Scientist: The target is a GP-PDE domain-containing protein from Helicobacter, or possibly one domain of it. Its site is a largely hydrophobic surface formed by helices and adjoining loops.

The target sequence is: MIIIGHKAIAYSSFVKITSIDEISSTNQSCIVWFDSSTFTQEEGLELAKHCCEYEVRYAVMIYTLSDLLLYAALLPQYLIIPKSVQHKAKQYQAIIEHYLLDCKLLCVIKSNAQLAKIAQMGIDGVIFKQVLDNIPSLQH

The starting minibinder, 66 residues long, is: QPPPPESAESRKAALRRRKRRARRALPIASTSPPGSPRMIRRLFALLEEMRQQKIARLREAARRSQ

Co-folded model of the target and the binder:
């Protein structure tokens, strides 16, 4: 199981973006990410297509089946689901596995107490909410 | 514990081919209605095509490694 944001495990930084222009200011070692719910479908597709085209490692937070199918075709490194979508996690994971997609599914968690539950669901991994909030306290 | 190792070069080549294919061959236009049953069926069909292409690529790679 992938674990992003645990103190004992090295992980890539995640940088939230709101436009294509912000991508150029990010370190190439970072994963850029955006929340699909804060954009129209057309705007979110534009961001994802840019990342795919220019080989930018990226992740997308998704909320619906149609967004899963749409963004999976655009080769994100991760698809992220918030707690409010966690009840769909097994369905989404099964789709990713059936279609041999390379993207990994991450459930957002707040604490280590949630790890065992997600591990029992057979999900690719988890990401701590603080990593998405860009809080550097884990480094210092 | 993970897996290594097909080869790092083979993975890079696969990613670059996907990027080019995604750029040229995206059947989903930015003007398509979001979330419609027709759009969902088209997206599943696209993923099935991508799955079949991946299977063919893996068979070709296995044949070349003999």
């Amino acid at each position: 199981m992938i674990i992003i944001g645990h103190k004992a495990i090295a992980y890539s930084s995640f940088v939230k973006i709101t436009s294509i222009d912000e991508i150029s200011s990010t370190n190439q070692s970072c994963i850029v990410w955006f929340d699909s719910s804060t954009f129209t479908q057309e705007e979110g597709l534009e961001l994802a297509k840019h990342c795919c085209e220019y080989e930018v490692r990226y992740a997308v937070m998704i909320y619906t089946l149609s967004d899963l199918l749409l963004y999976a075709a655009l080769l994100p490194q991760y698809l992220i689901i918030p707690k409010s979508v966690q009840h769909k996690a097994k369905q989404y994971q099964a789709i990713i596995e059936h279609y041999l997609l390379d993207c990994k599914l991450l459930c957002v968690i707040k604490s280590n107490a949630q790890l065992a539950k997600i591990a029992q669901m057979g999900i690719d991994g988890v990401i701590f909410k603080q990593v998405l909030d860009n809080i550097p306290s884990l480094q210092h | 514990q993970p897996p290594p190792p097909e080869s790092a070069e083979s993975r890079k080549a696969a990613l670059r081919r996907r990027k080019r294919r995604a750029r040229r061959a995206l059947p989903i236009a930015s003007t398509s209605p979001p979330g419609s049953p027709r759009m969902i069926r088209r997206l599943f069909a696209l993923l099935e095509e991508m799955r079949q292409q991946k299977i063919a690529r893996l068979r070709e790679a296995a044949r070349r490694s003999q």

How do they fit together?

Colleague: All the structures and outcomes here are computed predictions, untested by experiment. The binder has two helices joined by a loop. Its second helix supplies most of the starting interface, lying against target Leu69, Ala73, Tyr99 and their neighbors.

Scientist: Binder Ser10, in the first helix, has no steady target contact. Does binding get worse or better with p.Ser10Glu?

Colleague: Most likely neither, by the predictions. The binder shifts position, but the glutamate finds no partner either, so the starting design stays.

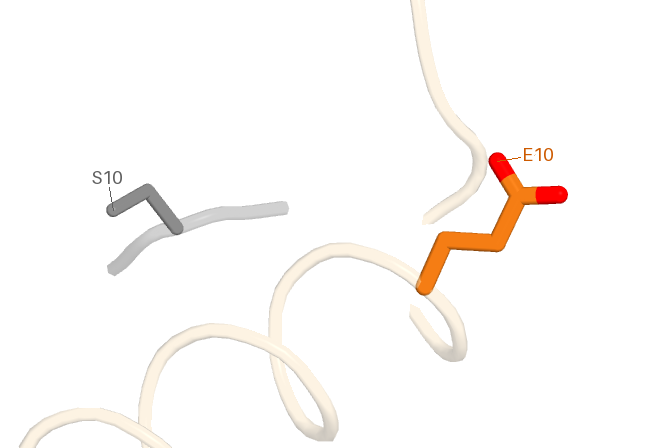
The p.Ser10Glu site with the old binder laid onto the new pose, old side chain gray and new orange; target residues, blue in close-ups, are too distant to appear. In every panel, a dashed line is a polar contact in that particular model; the text follows the consensus of the predictions, so the two can differ.

Scientist: Binder Met39, in the second helix, also lacks a steady contact. How would binding shift with p.Met39Gln?

Colleague: It is predicted to strengthen, making this the best design so far. Glutamine hydrogen-bonds to target Gln41, and the pose shifts, bringing binder Arg11 against target Thr26 and Asn27. An amide plausibly suits this polar spot better than methionine, though the repositioning may also contribute.

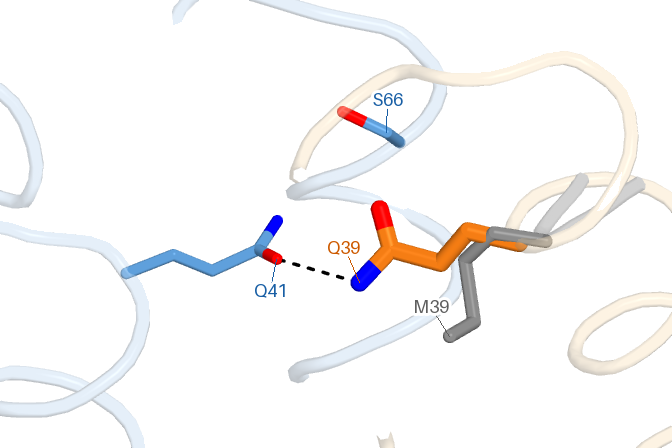
The p.Met39Gln replacement with target Gln41 and Ser66.

Scientist: Binder Ala22, in the first helix, only grazes target Glu53. After p.Ala22Met, how well does the design bind?

Colleague: Better than before, the predictions suggest, so we carry it forward. Methionine rests against target Ala48, Lys49, Cys52 and Leu74, probably covering a surface that alanine is too short to reach. The pose moves again: binder Arg18, Ser30 and Ile40 gain contacts, while binder Ala8 and Arg11 lose theirs with target Ser25 and Thr26.

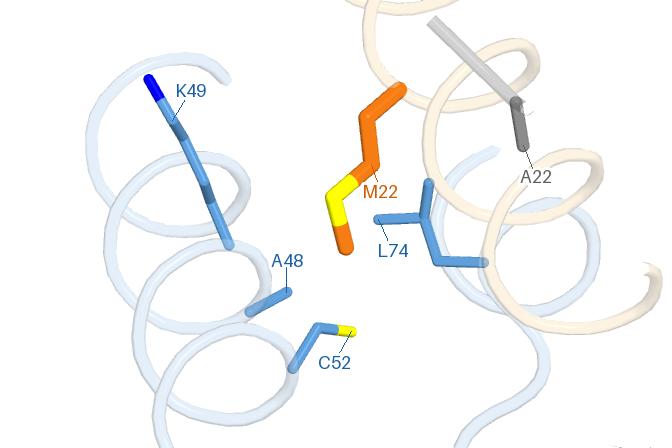
The p.Ala22Met replacement with target Ala48, Lys49, Cys52 and Leu74, the old binder laid onto the new pose.

Scientist: Binder Leu43, in the second helix, sits against target Ser66, Leu69 and Leu70. Does p.Leu43Met retain, exceed or fall short of the binding of the best design so far?

Colleague: It is predicted to fall far short, so leucine stays. Methionine keeps both target leucines but loses Ser66. Binder Ile40 also loses that serine, and binder Leu47 loses target Leu101. Both side chains are hydrophobic, so leucine's branched shape may be what seats the helix.

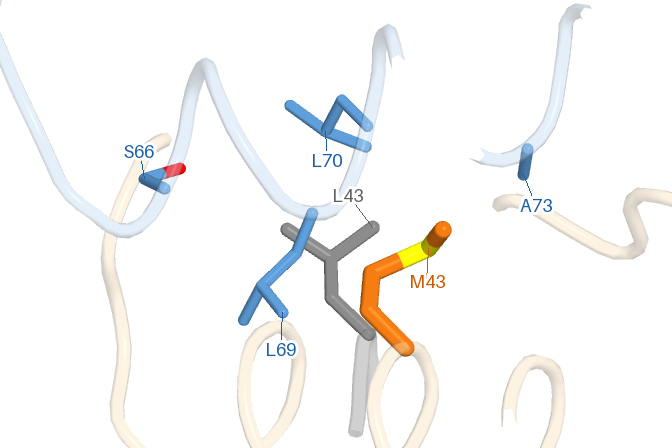
The p.Leu43Met replacement with target Ser66, Leu69, Leu70 and Ala73.

Scientist: Take p.Arg20Glu, p.Arg21Asn, p.Leu47Ala and p.Ala56Glu together. Binder Arg20 and Ala56 have no steady contacts. Binder Arg21, in the first helix, hydrogen-bonds to the backbone of target Ala73 and touches target Leu75. Binder Leu47, in the second, nestles among target Leu69, Ala73, Tyr99 and Leu101. What's the binding verdict?

Colleague: Indifferent: no real change is predicted, and the set is not kept. Asparagine preserves the backbone hydrogen bond, while the new alanine touches only target Tyr99. Binder Arg18 and Phe44 gain contacts as binder Met22 and Ile40 lose some. Gains may offset losses, but the individual effects cannot be separated.

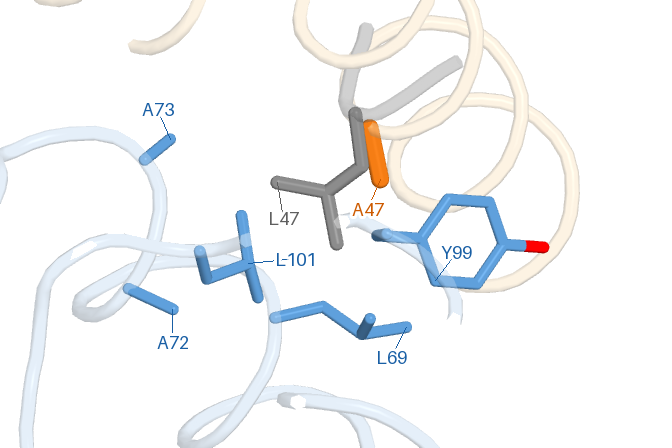
The p.Leu47Ala replacement with target Leu69, Ala72, Ala73, Tyr99 and Leu101.

Scientist: Binder Lys12, in the first helix, makes no lasting target contact. Briefly: p.Lys12Ala and binding?

Colleague: No predicted effect, probably because alanine makes none either. Lysine stays.

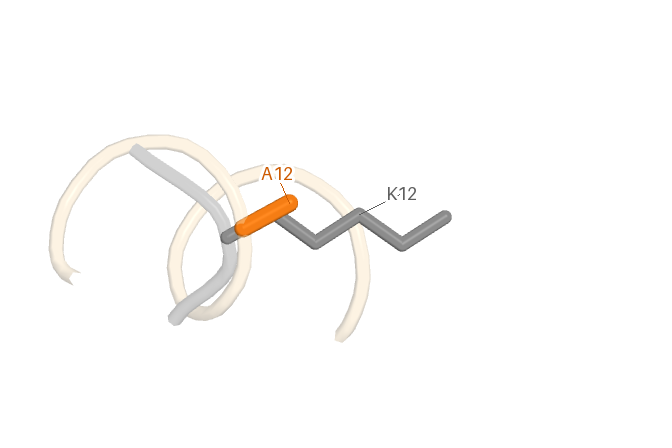
The p.Lys12Ala replacement, with no target residue near enough to draw.

Scientist: Binder Glu60, late in the second helix, has no steady partner on the target. Is binding worse or better with p.Glu60Arg?

Colleague: Neither is expected, and glutamate stays. Arginine also finds no partner, so the reversed charge seems too remote to matter.

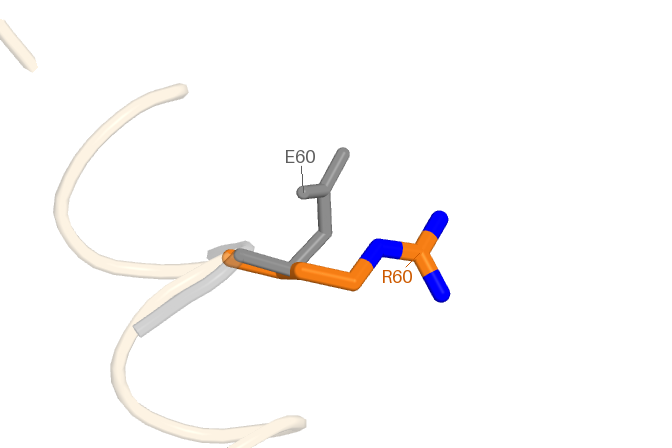
The p.Glu60Arg replacement, with no target residue in drawing range.

Scientist: Binder Ile40, in the second helix, lies against target Leu65, Ser66 and Leu69. How would binding shift if the binder took on p.Ile40Val?

Colleague: It is not expected to shift, and isoleucine remains. The shorter valine only brushes those residues, suggesting that close packing here contributes little.

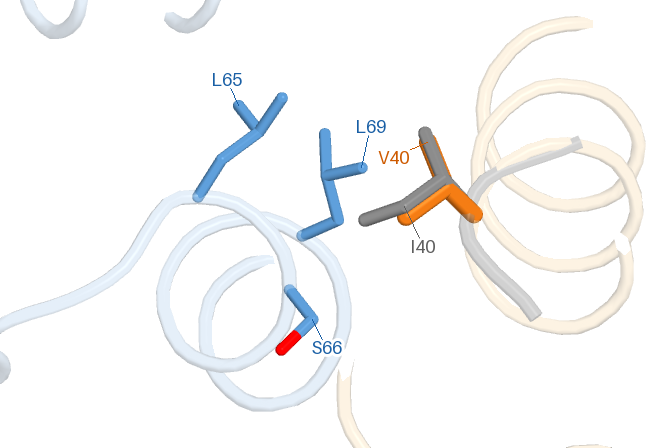
The p.Ile40Val replacement with target Leu65, Ser66 and Leu69.

Scientist: Binder Lys54, in the second helix, leans on target Leu100, hydrogen-bonds to its backbone and forms a salt bridge with target Asp102. After p.Lys54Phe, how well does the design bind?

Colleague: Far less well in the predictions, so we keep lysine. The variant cannot be placed reliably, leaving its contacts unknown. Phenylalanine has neither a positive charge nor a side-chain hydrogen-bond donor, and this target loop probably calls for that chemistry.

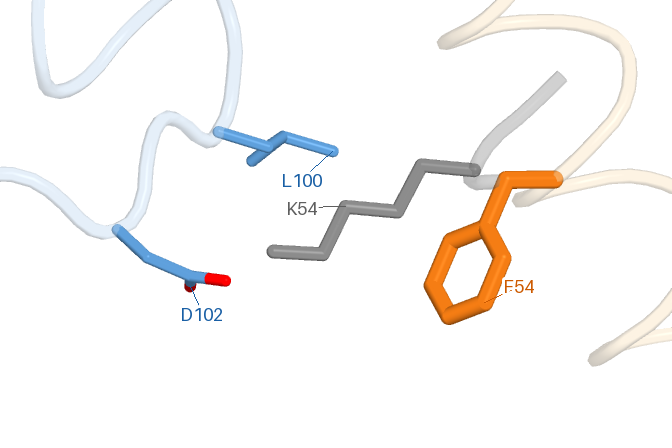
The p.Lys54Phe variant laid onto the earlier design's pose, with target Leu100 and Asp102.

Scientist: Binder Glu48, in the second helix, skims target His98 and Tyr99. Does p.Glu48Asp retain, exceed or fall short of the best design so far?

Colleague: It retains the predicted binding and is not adopted. Aspartate skims only the tyrosine, and binder Arg51 stops packing against target His98. These peripheral contacts appear dispensable.

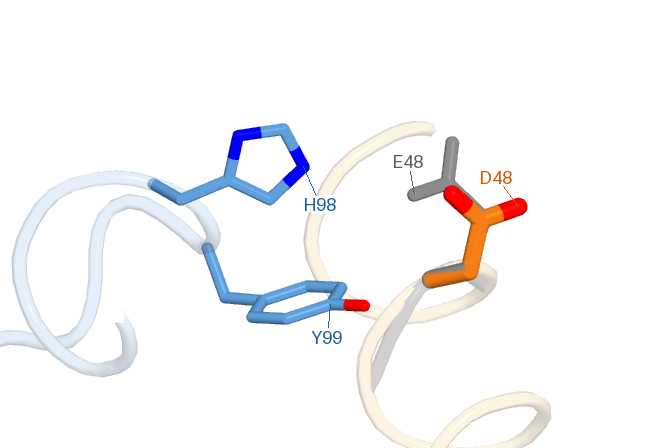
The p.Glu48Asp replacement with target His98 and Tyr99.

Scientist: Binder Met50, also in the second helix, rests on target Ala73. What's the verdict on p.Met50Gln?

Colleague: Unfavorable: much weaker predicted binding, so methionine stays. Glutamine hardly reaches that alanine, and binder Met22, Ser30 and Leu43 lose contacts too. The side chains are similar in length, so the likely problem is a polar amide on a nonpolar patch.

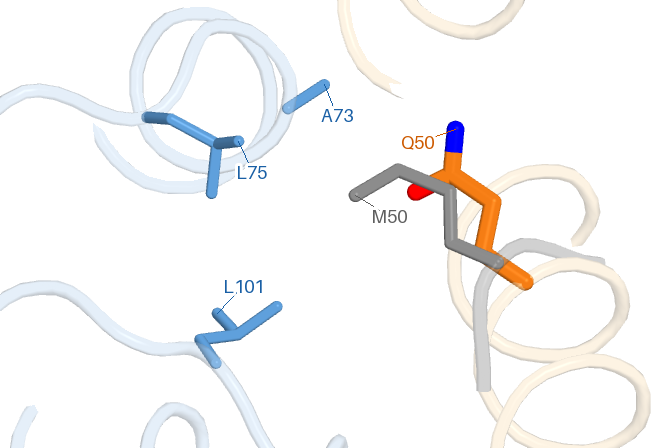
The p.Met50Gln replacement with target Ala73, Leu75 and Leu101.

Scientist: Binder Leu15 and Arg20 in the first helix, Ser32 in the loop and Ser65 in the second helix all lack steady target contacts. Briefly: p.Leu15Lys, p.Arg20Glu, p.Ser32Thr and p.Ser65Ala together, and binding?

Colleague: They improve predicted binding, and this becomes the best design so far. The lysine just reaches target Glu55, the others still have no steady contact, and binder Ile40 loses target Ser66 and Leu69. The contacts don't explain the gain, and no single replacement can take the credit.

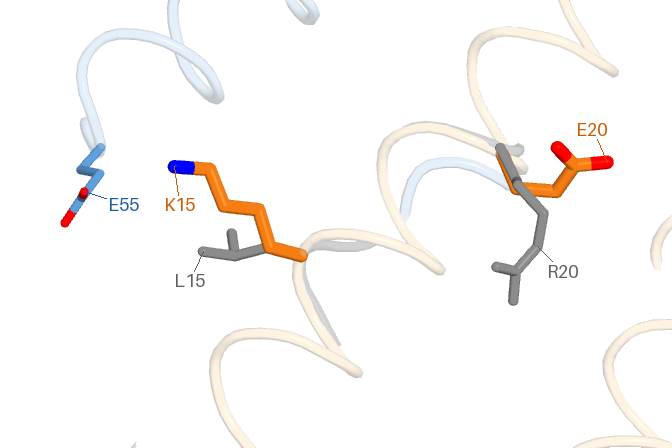
The p.Leu15Lys and p.Arg20Glu replacements with target Glu55.

Scientist: Binder Glu9, early in the first helix, has no lasting hold on the target. Does binding get worse or better with p.Glu9Ala?

Colleague: Most likely neither, as modelled. Alanine is equally uninvolved, which probably explains it, and glutamate stays.

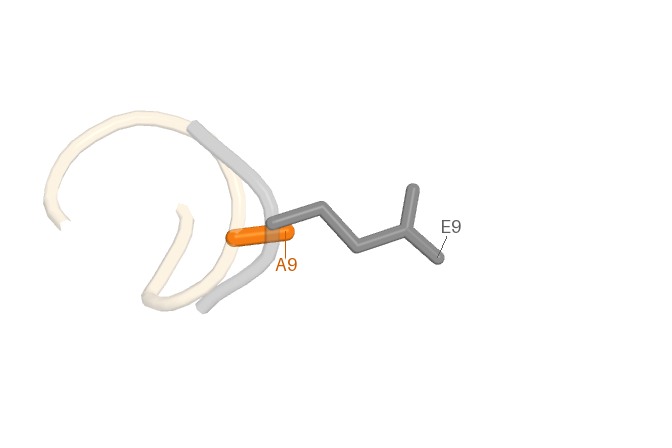
The p.Glu9Ala replacement, with no target residue close enough to show.

Scientist: Consider p.Lys15Arg, p.Met22Ala, p.Ser30Ala and p.Gln39Asn together. Binder Lys15 grazes target Glu55, and binder Met22 contacts target Leu45, Ala48, Lys49 and Leu74. Binder Ser30, in the first helix, touches target Glu42, and binder Gln39 hydrogen-bonds to target Gln41. How would binding shift?

Colleague: It is predicted to weaken greatly, so the set is dropped. Binder Arg15 and Arg18 both gain salt bridges to target Glu55. However, binder Ala22 keeps only target Lys49, binder Ala30 and Asn39 lose their partners, and packing thins elsewhere. The new charge pairs apparently cannot make up for those losses, though no one replacement can be blamed.

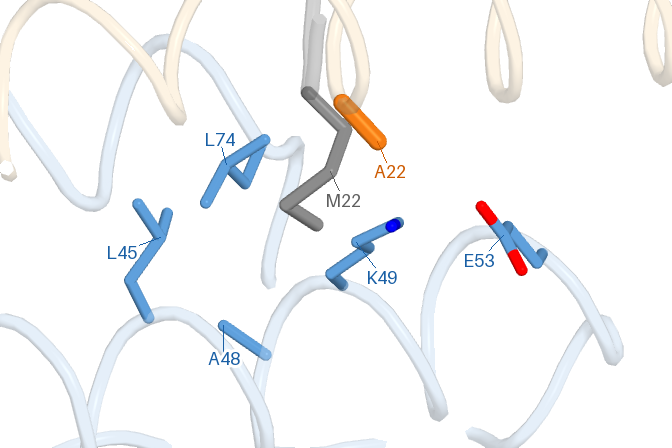
The p.Met22Ala replacement with target Leu45, Ala48, Lys49, Glu53 and Leu74.

Scientist: Binder Glu60 still has no steady target contact in the best design so far. After p.Glu60Arg in this setting, how well does it bind?

Colleague: About as well as before, by the predictions, so nothing is adopted. Arginine again finds no partner. Binder Arg18 loses target Cys52 and binder Leu43 loses target Ser66, seemingly at little cost.

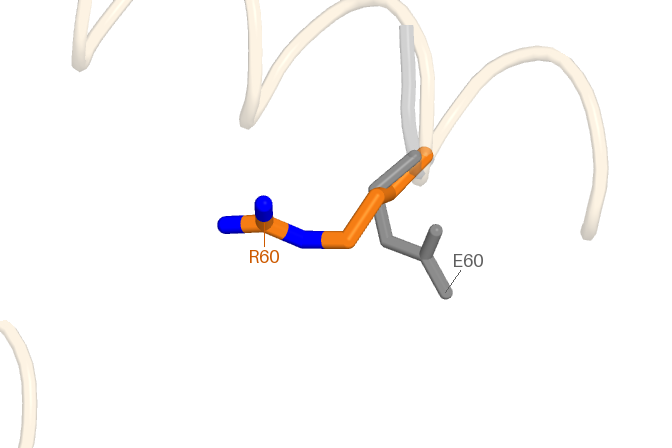
The p.Glu60Arg replacement, again with no target residue near enough to draw.

Scientist: Binder Leu47 still sits among target Leu69, Ala73, Tyr99 and Leu101. Does p.Leu47Arg retain, exceed or fall short of the best design so far?

Colleague: Its predicted binding falls far short, and leucine stays. No dependable pose emerges, so I can only infer that a long, charged side chain fits this hydrophobic pocket poorly.

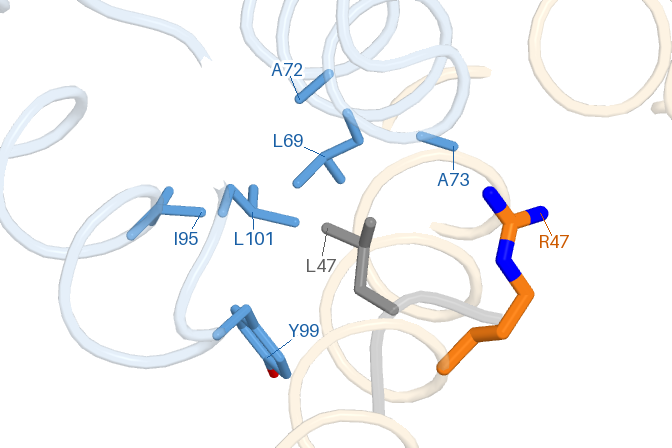
The p.Leu47Arg variant laid onto the earlier design's pose, with target Leu69, Ala73, Tyr99, Leu101 and their neighbors.

Scientist: Starting from that same leucine and its contacts, what's the verdict on p.Leu47Tyr?

Colleague: Unfavorable: computed binding is much weaker, so it is not kept. Tyrosine touches the same residues and adds hydrogen bonds to the backbone of target Leu69 and Ala73. But the pose shifts. Although binder Phe44 gains target Leu65, binder Arg18 loses target Cys52, and binder Met22 loses target Ala48 and Lys49. Since alanine is tolerated here, at least alongside other replacements, excess bulk is the likely trouble.

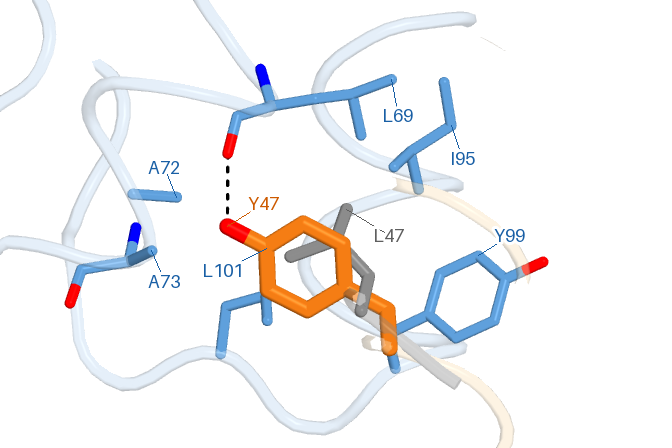
The p.Leu47Tyr replacement with target Leu69, Ala72, Ala73, Ile95, Tyr99 and Leu101.

Scientist: Which design is best overall?

Colleague: The one carrying p.Met39Gln, p.Ala22Met, p.Leu15Lys, p.Arg20Glu, p.Ser32Thr and p.Ser65Ala. It is predicted to bind far better than the starting design, with a confidently modelled interface.

Its sequence is: QPPPPESAESRKAAKRRRKERMRRALPIASTTPPGSPRQIRRLFALLEEMRQQKIARLREAARRAQ

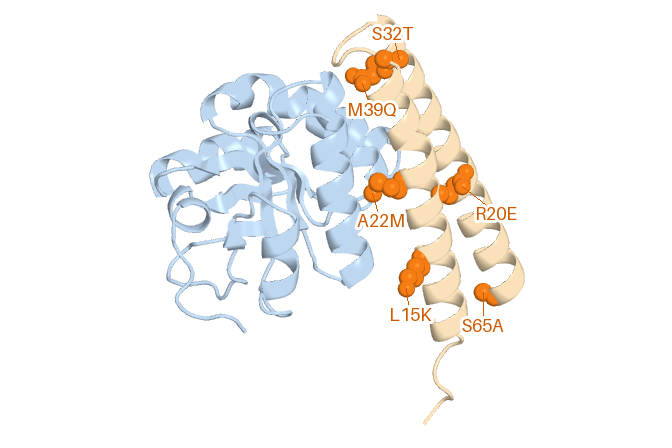
The whole final complex, target pale blue and binder pale orange, with side chains that differ from the start as orange spheres.

Scientist: So what does this target want from a binder?

Colleague: The predictions favor a well-fitted hydrophobic face, with binder Leu43, Phe44, Leu47 and Met50 covering the surface around target Leu69, Ala73 and Tyr99. Binder Met22 adds a long nonpolar side chain from the other helix. At the edges they favor polar partners: binder Gln39 for target Gln41, binder Arg51 for the backbone of target His98, and the positive binder Lys54 for target Asp102 and the backbone of target Leu100.

They disfavor methionine at binder position 43, arginine or tyrosine at 47, glutamine at 50 and phenylalanine at 54. Single replacements away from the interface change little. Above all, they favor preserving the packing of both helices over adding hydrogen bonds or salt bridges at its expense.